The target is an anti-sigma factor antagonist from Cyanobacteriota.

Target sequence: MQLFRLTGLIDAFSEPAFRKVLTKCIEEGPQHLILDLSKIEFIDSSGLGVLVQLAKKVQDGGGTLQIVSNPRVTQTVKLVRLEKFLSLQPDLSTALANIETADSAGK

Starting nanobody, numbered sequentially along the chain: EVKLVESGGGLVQPGGSLRLSCAASGGDFSAYGWGWYRQTPGKQRDLVADISTSGSTNYGDSVKGRFTISRDNTKNTVYLQMNSLKPEDTAVYYCARTVIYYGGRLTFVILFWGQGTQVTVSS

Co-folded model of the target and the binder:
């Protein structure tokens, strides 16, 4: 299981690095991932697009992506009605519990 | 494929000691930072201690002076020596490999976690 803690801004300027790093880790590493966005200060539509694409890539590979959110990120996701496509969790412990359940079922 | 196996957990009385071990395989052990984290039910997973590639250490405030992290690059193993244990130290302890990537306005801390070992401190 991999954990990615992100700090700063997910926007059009940082989106290439965000996409490149996470895509590489999804392709080369464990298929069960937590993306911890709790310390992210801002996310825009380009960042949300990448999140949905990465979630689909993980799901298509048989893995699990859990996202630890914060009020700003959650509000942004809900405003564009993407909460159905992303597994947003309020804290790390909830995300870990969901990963453990999926990992046990996949074995 | 990288694998982390924690061991050395168990039941101990207050004031006692335990030594946790984390055996790493499938990677270049010396190229990474390593750490120990712990989690109690219903709480977030908190940093206990970490150790850099150069051997620099960092400790959580509640364990400083009682716990010691170390690494043995020849055995690909990370250790946590836990002394003067308290009931508050009861938790599942996780070994983690750490790397940091800096992408300008976005920073990534990437952690690879083990399965955990239970430590219980009770009378």
């Amino acid at each position: 299981m991999q954990l990615f803690r992100l700090t700063g801004l997910i926007d059009a300027f940082s989106e290439p690095a965000f996409r490149k790093v996470l895509t590489k880790c999804i392709e080369e590493g464990p298929q069960h991932l937590i993306l911890d966005l709790s310390k992210i200060e801002f996310i825009d539509s380009s960042g949300l697009g990448v999140l949905v694409q990465l979630a689909k890539k993980v799901q298509d590979g048989g893995g699990t992506l859990q996202i630890v959110s914060n009020p700003r990120v959650t509000q942004t996701v809900k405003l564009v009605r993407l909460e159905k496509f992303l597994s947003l969790q309020p804290d790390l412990s909830t995300a870990l519990a969901n990963i453990e359940t999926a990992d046990s079922a996949g074995k | 494929e990288v694998k982390l196996v924690e061991s050395g957990g168990g039941l101990v009385q207050p004031g006692g000691s335990l030594r946790l071990s984390c055996a790493a395989s499938g990677g270049d052990f010396s190229a990474y930072g390593w750490g120990w984290y712990r989690q109690t039910p219903g709480k977030q997973r908190d940093l206990v201690a970490d150790i850099s590639t150069s051997g620099s250490t960092n400790y959580g405030d509640s364990v400083k002076g009682r716990f010691t992290i170390s690494r043995d690059n020849t055995k690909n193993t990370v250790y946590l020596q836990m002394n003067s244990l308290k009931p508050e130290d009861t938790a599942v302890y996780y070994c983690a490999r750490t790397v940091i990537y800096y992408g300008g306005r976005l920073t990534f801390v990437i952690l690879f976690w083990g399965q955990g070992t239970q430590v219980t401190v009770s009378s």

Every structure and binding outcome here is a computed prediction, and none comes from an experiment.

## Candidate 1: L106D

We begin in the binder's CDR3 loop with L106D, which comes out behind in the prediction. Leu106 nestles against the target's Leu6, Ile10, Ser14 and Phe18, whereas with aspartate the binder cannot be placed reliably. Burying a charge in this largely oily patch is probably too costly. The starting design remains our reference, the best so far, on which each candidate is built.

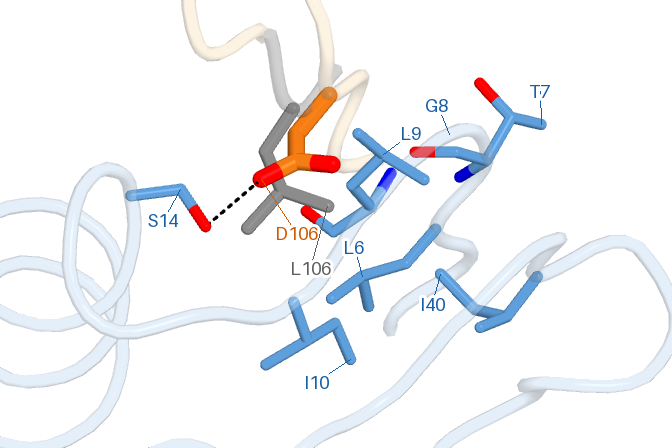
L106D, with the old side chain gray, the new one orange and target residues, including Leu6, Ile10 and Ser14, blue. Dashes in these pictures mark polar contacts in a single prediction; some don't hold up in repeat predictions, and the text doesn't count them.

## Candidate 2: T107S

One residue along, T107S gives a better predicted binder and becomes the reference. Serine lacks threonine's methyl group but makes the same backbone hydrogen bond to target Thr7, while binder Leu106 loses touch with target Ile10. These contacts don't explain the gain.

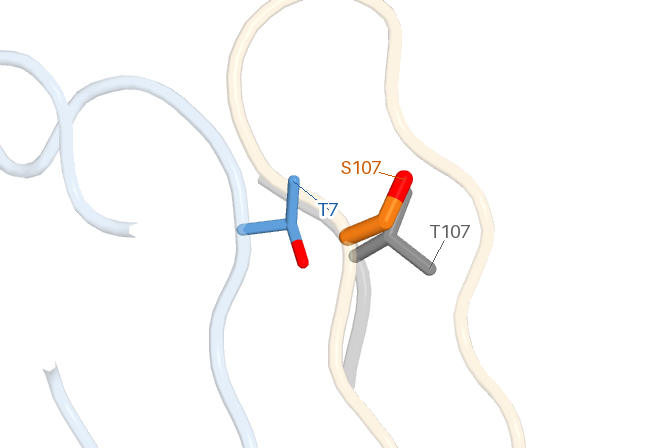
T107S beside the target's Thr7.

## Candidate 3: V109Y+L111W

The pair V109Y+L111W comes out ahead in the prediction, and we keep both swaps. Their backbone hydrogen bonds, to target Arg5 and Leu3 respectively, persist. Where Leu111 rested only against target Leu3, the broad tryptophan ring also reaches Arg5. Tryptophan often lies well against arginine, though this pair alone cannot tell us which swap helps.

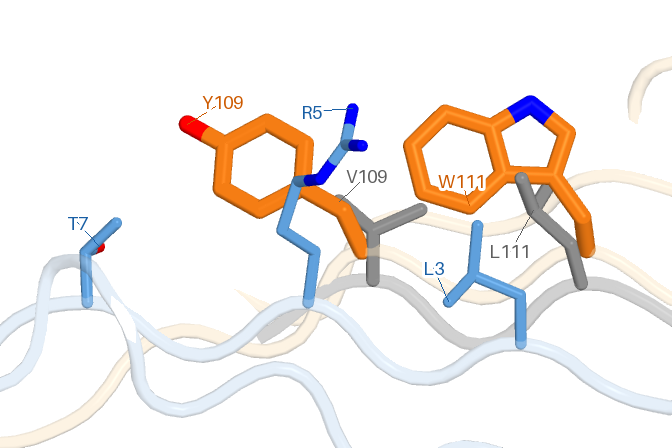
V109Y+L111W with target Leu3, Arg5 and Thr7.

## Candidate 4: F112L

With F112L we get a better predicted binder, and it takes over as the reference. Phenylalanine touched the target's Gln2, Gly29 and Pro30, and leucine retains only Gln2 and Pro30. Perhaps a smaller, aliphatic side chain settles more comfortably here than a rigid ring.

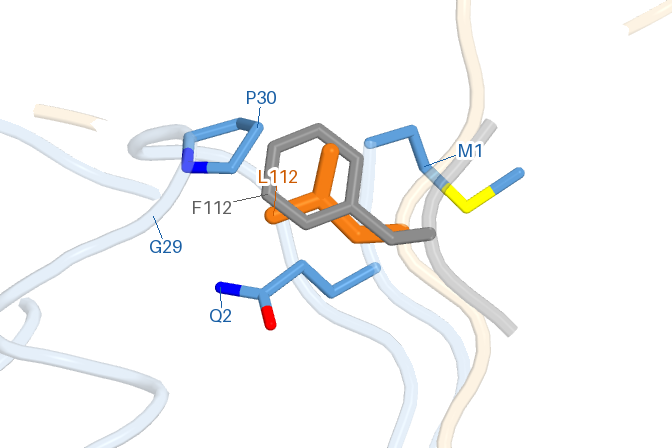
F112L among target Met1, Gln2, Gly29 and Pro30.

## Candidate 5: W111L

Putting leucine back with W111L yields a poorer predicted binder, so tryptophan stays. The backbone bond to target Leu3 survives, but the side chain no longer lies against Leu3 or Arg5. A salt bridge from binder Arg97 to target Glu28 also disappears. This suggests that tryptophan contributes to the gain in candidate 3.

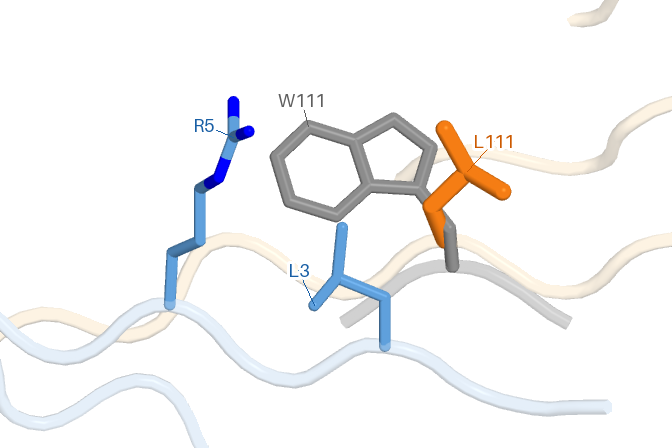
W111L next to target Leu3 and Arg5.

## Candidate 6: Y32F+F108V

Y32F+F108V falls far behind in the prediction. Phe108 spans the target's strand residue Leu6 and helical Ala17, Phe18, Val21 and Leu22, but valine reaches only Leu6. In CDR1, position 32 loses its glancing contact with target Lys24 and Glu28. An underfilled hydrophobic groove is a plausible cause, although the swaps are not separated.

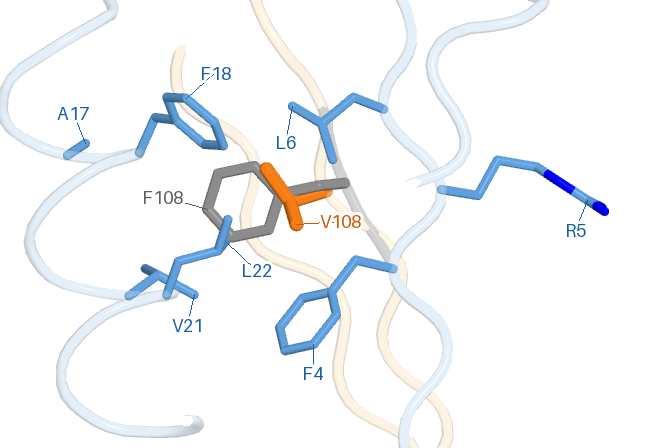
F108V with target residues including Leu6, Phe18, Val21 and Leu22.

## Candidate 7: Y32F+Y101A

Next comes Y32F+Y101A, a much poorer predicted binder. Phe32 again gives up the light touch on target Lys24 and Glu28, while position 101 makes no lasting target contact before or after. The contacts leave the size of this drop unexplained. Y32F is shared with the previous candidate, which makes it suspect without proving it responsible.

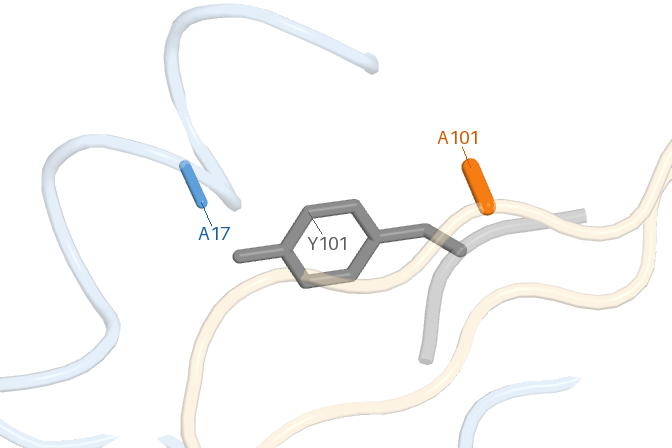
Y101A and the target's Ala17.

## Candidate 8: S107T+L112Y

Together, S107T+L112Y come out behind the reference in the prediction. Threonine preserves the backbone bond to target Thr7, while Tyr112 keeps target Gln2 and loses Pro30. The ring may fit less well than leucine, but either swap could be responsible in this comparison.

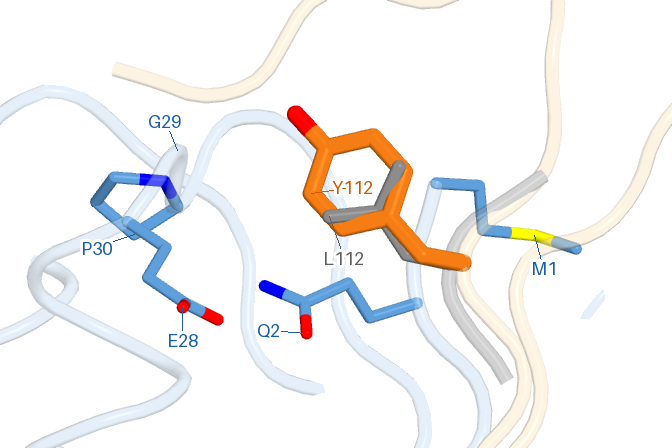
L112Y near target Gln2, Glu28, Gly29 and Pro30.

## Candidate 9: S107Q+W111L

The prediction puts S107Q+W111L far behind. Both backbone bonds hold, but position 111 loses target Arg5, and binder Leu106 loses target Ile10. The drop exceeds that of W111L alone, so glutamine appears to add a cost in this setting.

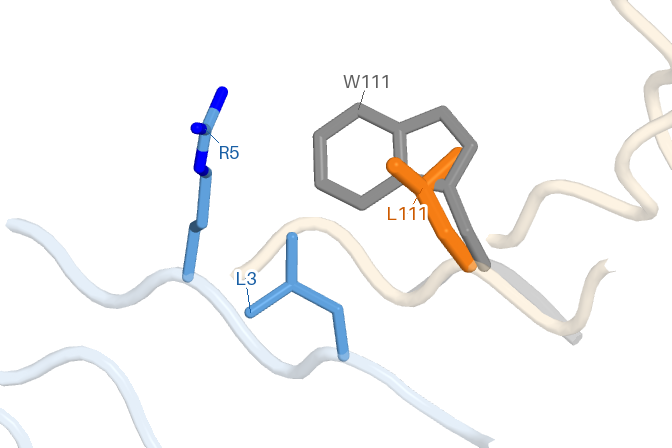
W111L with the target's Leu3 and Arg5.

## Candidate 10: S107N+Y109E

S107N+Y109E is about level in the prediction, and the reference stands. The backbone bonds to target Thr7 and Arg5 remain. Glutamate might be expected to pair with that arginine, yet no such salt bridge appears. The one between binder Arg97 and target Glu28 is lost without evident net cost.

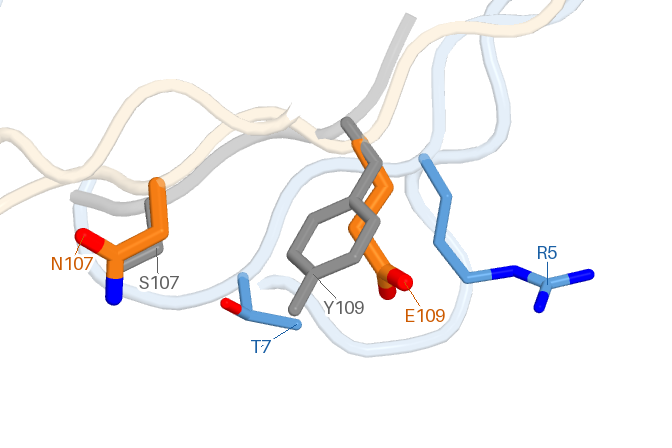
S107N+Y109E alongside target Arg5 and Thr7.

## Candidate 11: R105N+S107L

R105N+S107L leaves predicted binding essentially unchanged. Asn105 gives up arginine's salt bridge to target Asp11 and its contact with Phe13, but the backbone bonds to target Leu9 and Thr7 endure. The main chain seems to matter most at these two binder positions.

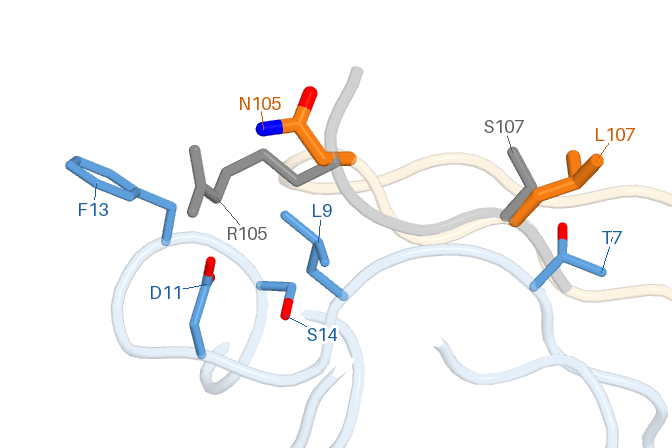
R105N+S107L with target Thr7, Leu9, Asp11, Phe13 and Ser14.

## Candidate 12: S107T

On its own, S107T roughly ties the reference in the prediction, so we keep serine. The backbone bond to target Thr7 is unchanged, and binder Tyr109 gains contact with target Arg5. Serine's earlier advantage apparently depends on its surroundings, and suspicion for candidate 8 shifts toward L112Y.

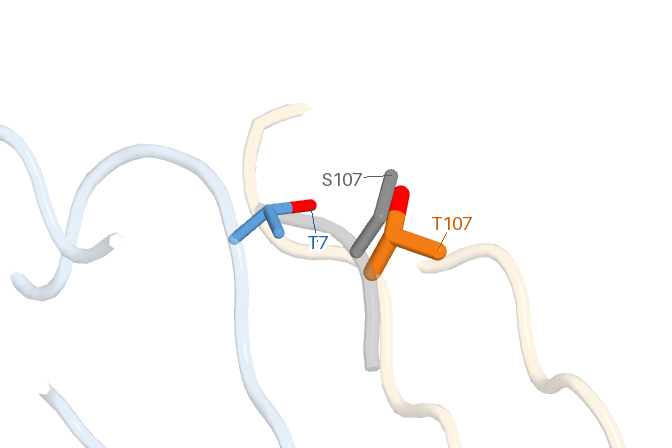
S107T opposite target Thr7.

## Candidate 13: Y109E+W111F

Combining Y109E+W111F makes a far poorer predicted binder. This time Glu109 does form a salt bridge with target Arg5, while Phe111 keeps target Leu3 but loses Arg5. Since Y109E is tolerated in candidate 10, the smaller ring is the likelier cause. Notice that a new charge pair doesn't guarantee an improvement.

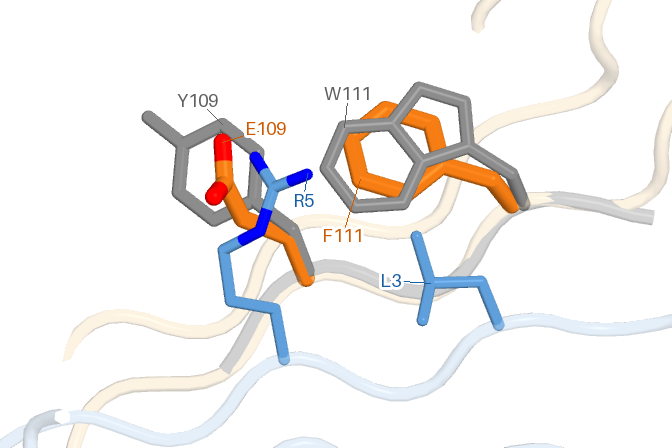
Y109E+W111F beside target Leu3 and Arg5.

## Candidate 14: R105N

Taken alone, R105N comes out about even in the prediction and is not carried forward. Asparagine loses target Asp11 and Phe13, but keeps the backbone bond to Leu9 and now leans against that residue. As in candidate 11, the salt bridge looks dispensable.

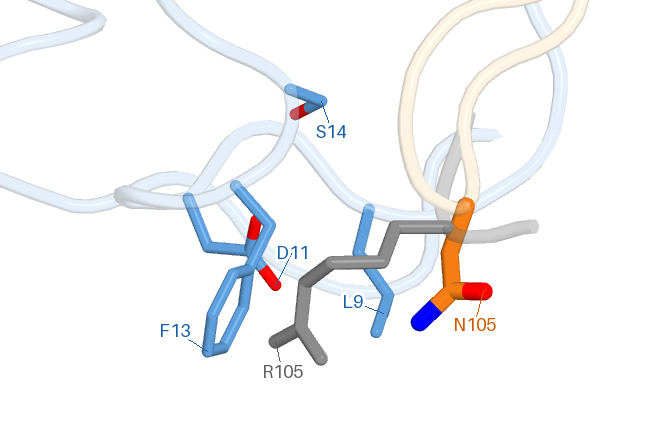
R105N near target Leu9, Asp11, Phe13 and Ser14.

## Candidate 15: R105H+L106Y

R105H+L106Y lands far behind in the prediction. Histidine makes the same contacts as the tolerated asparagine. Tyr106, however, loses the target's Leu6, Ile10 and Phe18, and lies against Ser14 and Ala17. It may be too bulky for leucine's pocket, though we cannot exclude a cost from histidine.

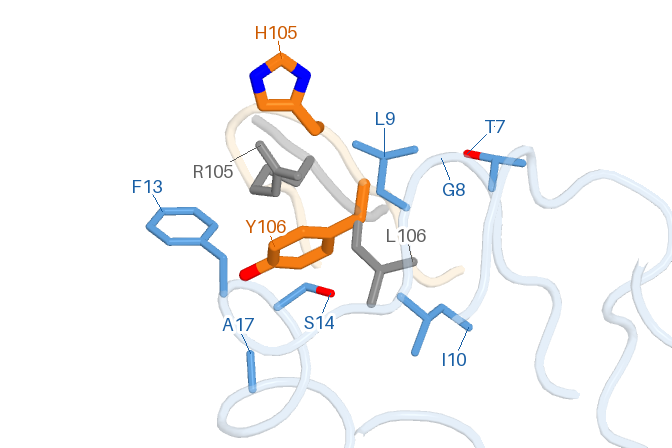
R105H+L106Y with target residues including Leu9, Ile10, Ser14 and Ala17.

## Candidate 16: W111Y

W111Y is a poorer predicted binder than the reference. Tyrosine still touches target Leu3 and Arg5, but target Glu28 loses its backbone bond to binder Val2 and its salt bridge to binder Arg97. Reaching the same neighbours seems insufficient, perhaps because a single ring covers them less fully than tryptophan's double ring.

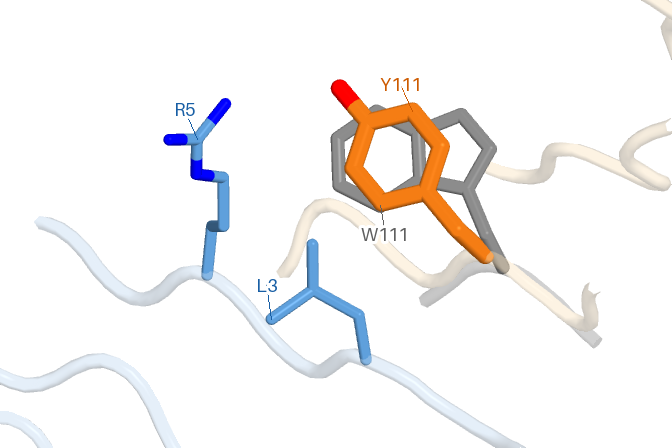
W111Y against target Leu3 and Arg5.

## Candidate 17: L112Y

By itself, L112Y comes out behind in the prediction, which is enough to account for candidate 8. Here tyrosine touches target Gln2 and Pro30 just as leucine does, so the contacts offer no explanation. Still, both aromatic residues tried here trail leucine, suggesting a preference of size or shape.

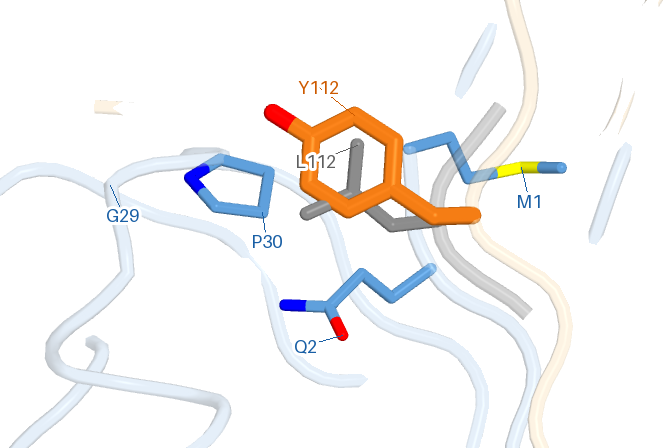
L112Y among target Met1, Gln2, Gly29 and Pro30.

## Candidate 18: F108W+Y109R

With F108W+Y109R the prediction is about the same, and the reference holds. Trp108 keeps target Leu6, Phe18, Val21 and Leu22, trading Ala17 for Phe4, so the groove seems to accept a larger aromatic. Arg109 maintains the backbone bond to target Arg5 despite their like charges.

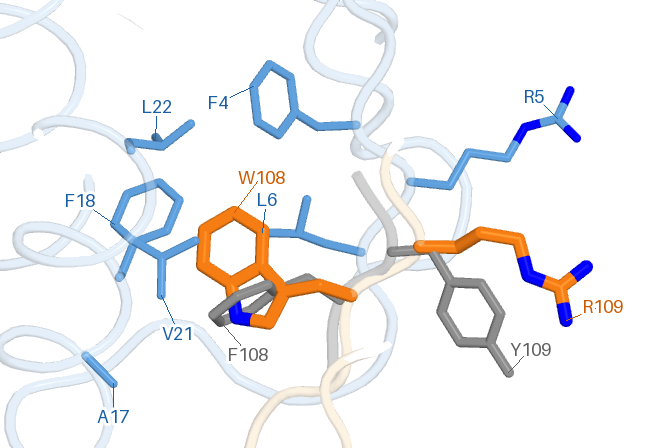
F108W+Y109R with target residues including Phe4, Arg5, Leu6, Phe18 and Val21.

## Candidate 19: W111F

The single swap W111F gives a much poorer predicted binder, enough to account for candidate 13. Phenylalanine retains the backbone bond and side-chain contact with target Leu3 but loses Arg5. That supports a role for covering the arginine, although it doesn't explain why phenylalanine fares worse than leucine.

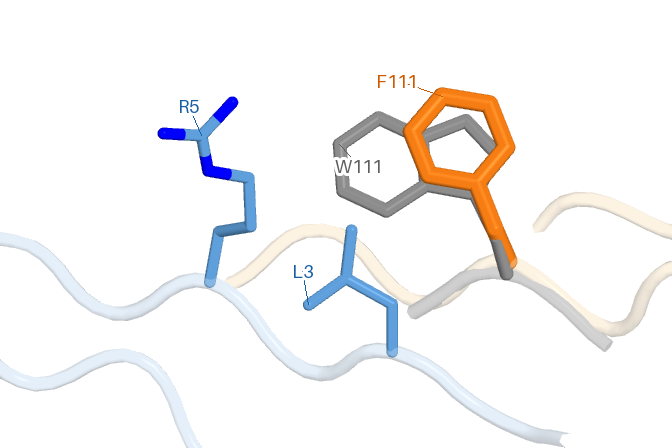
W111F beside the target's Leu3 and Arg5.

## What this target wants

The best design overall is candidate 4, carrying T107S+V109Y+L111W+F112L. It comes out far ahead of the start in the prediction, with a confidently modelled interface.

Final sequence: EVKLVESGGGLVQPGGSLRLSCAASGGDFSAYGWGWYRQTPGKQRDLVADISTSGSTNYGDSVKGRFTISRDNTKNTVYLQMNSLKPEDTAVYYCARTVIYYGGRLSFYIWLWGQGTQVTVSS

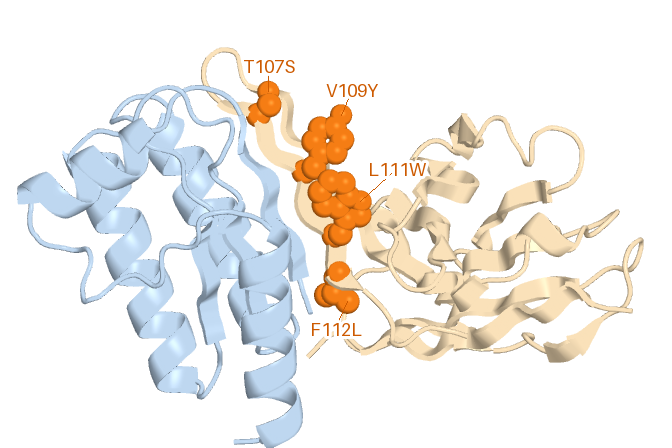
The whole final complex, with the target pale blue, the binder pale orange and side chains that differ from the start as orange spheres.

The predictions favor a CDR3 that runs along the target's first strand and its flanking residues. Binder positions 105, 107, 109, 111 and 113 make backbone hydrogen bonds to target Leu9, Thr7, Arg5, Leu3 and Met1, respectively. Positions 105, 107 and 109 accept varied side chains, and salt bridges from 105 or 109 bring no clear predicted benefit.

The firmer preferences concern hydrophobic fit. The predictions favor leucine at 106 against target Leu6, Ile10 and Phe18, and a large aromatic at 108 between the target's strand and helix. They also favor tryptophan at 111 across target Leu3 and Arg5, and leucine at 112 beside target Gln2 and Pro30.

They disfavor aspartate at 106, leucine or a single ring at 111, and phenylalanine or tyrosine at 112. On the weaker evidence of paired swaps, they also argue against tyrosine at 106, glutamine at 107 and valine at 108, and for leaving the binder's Tyr32 and Tyr101 in place.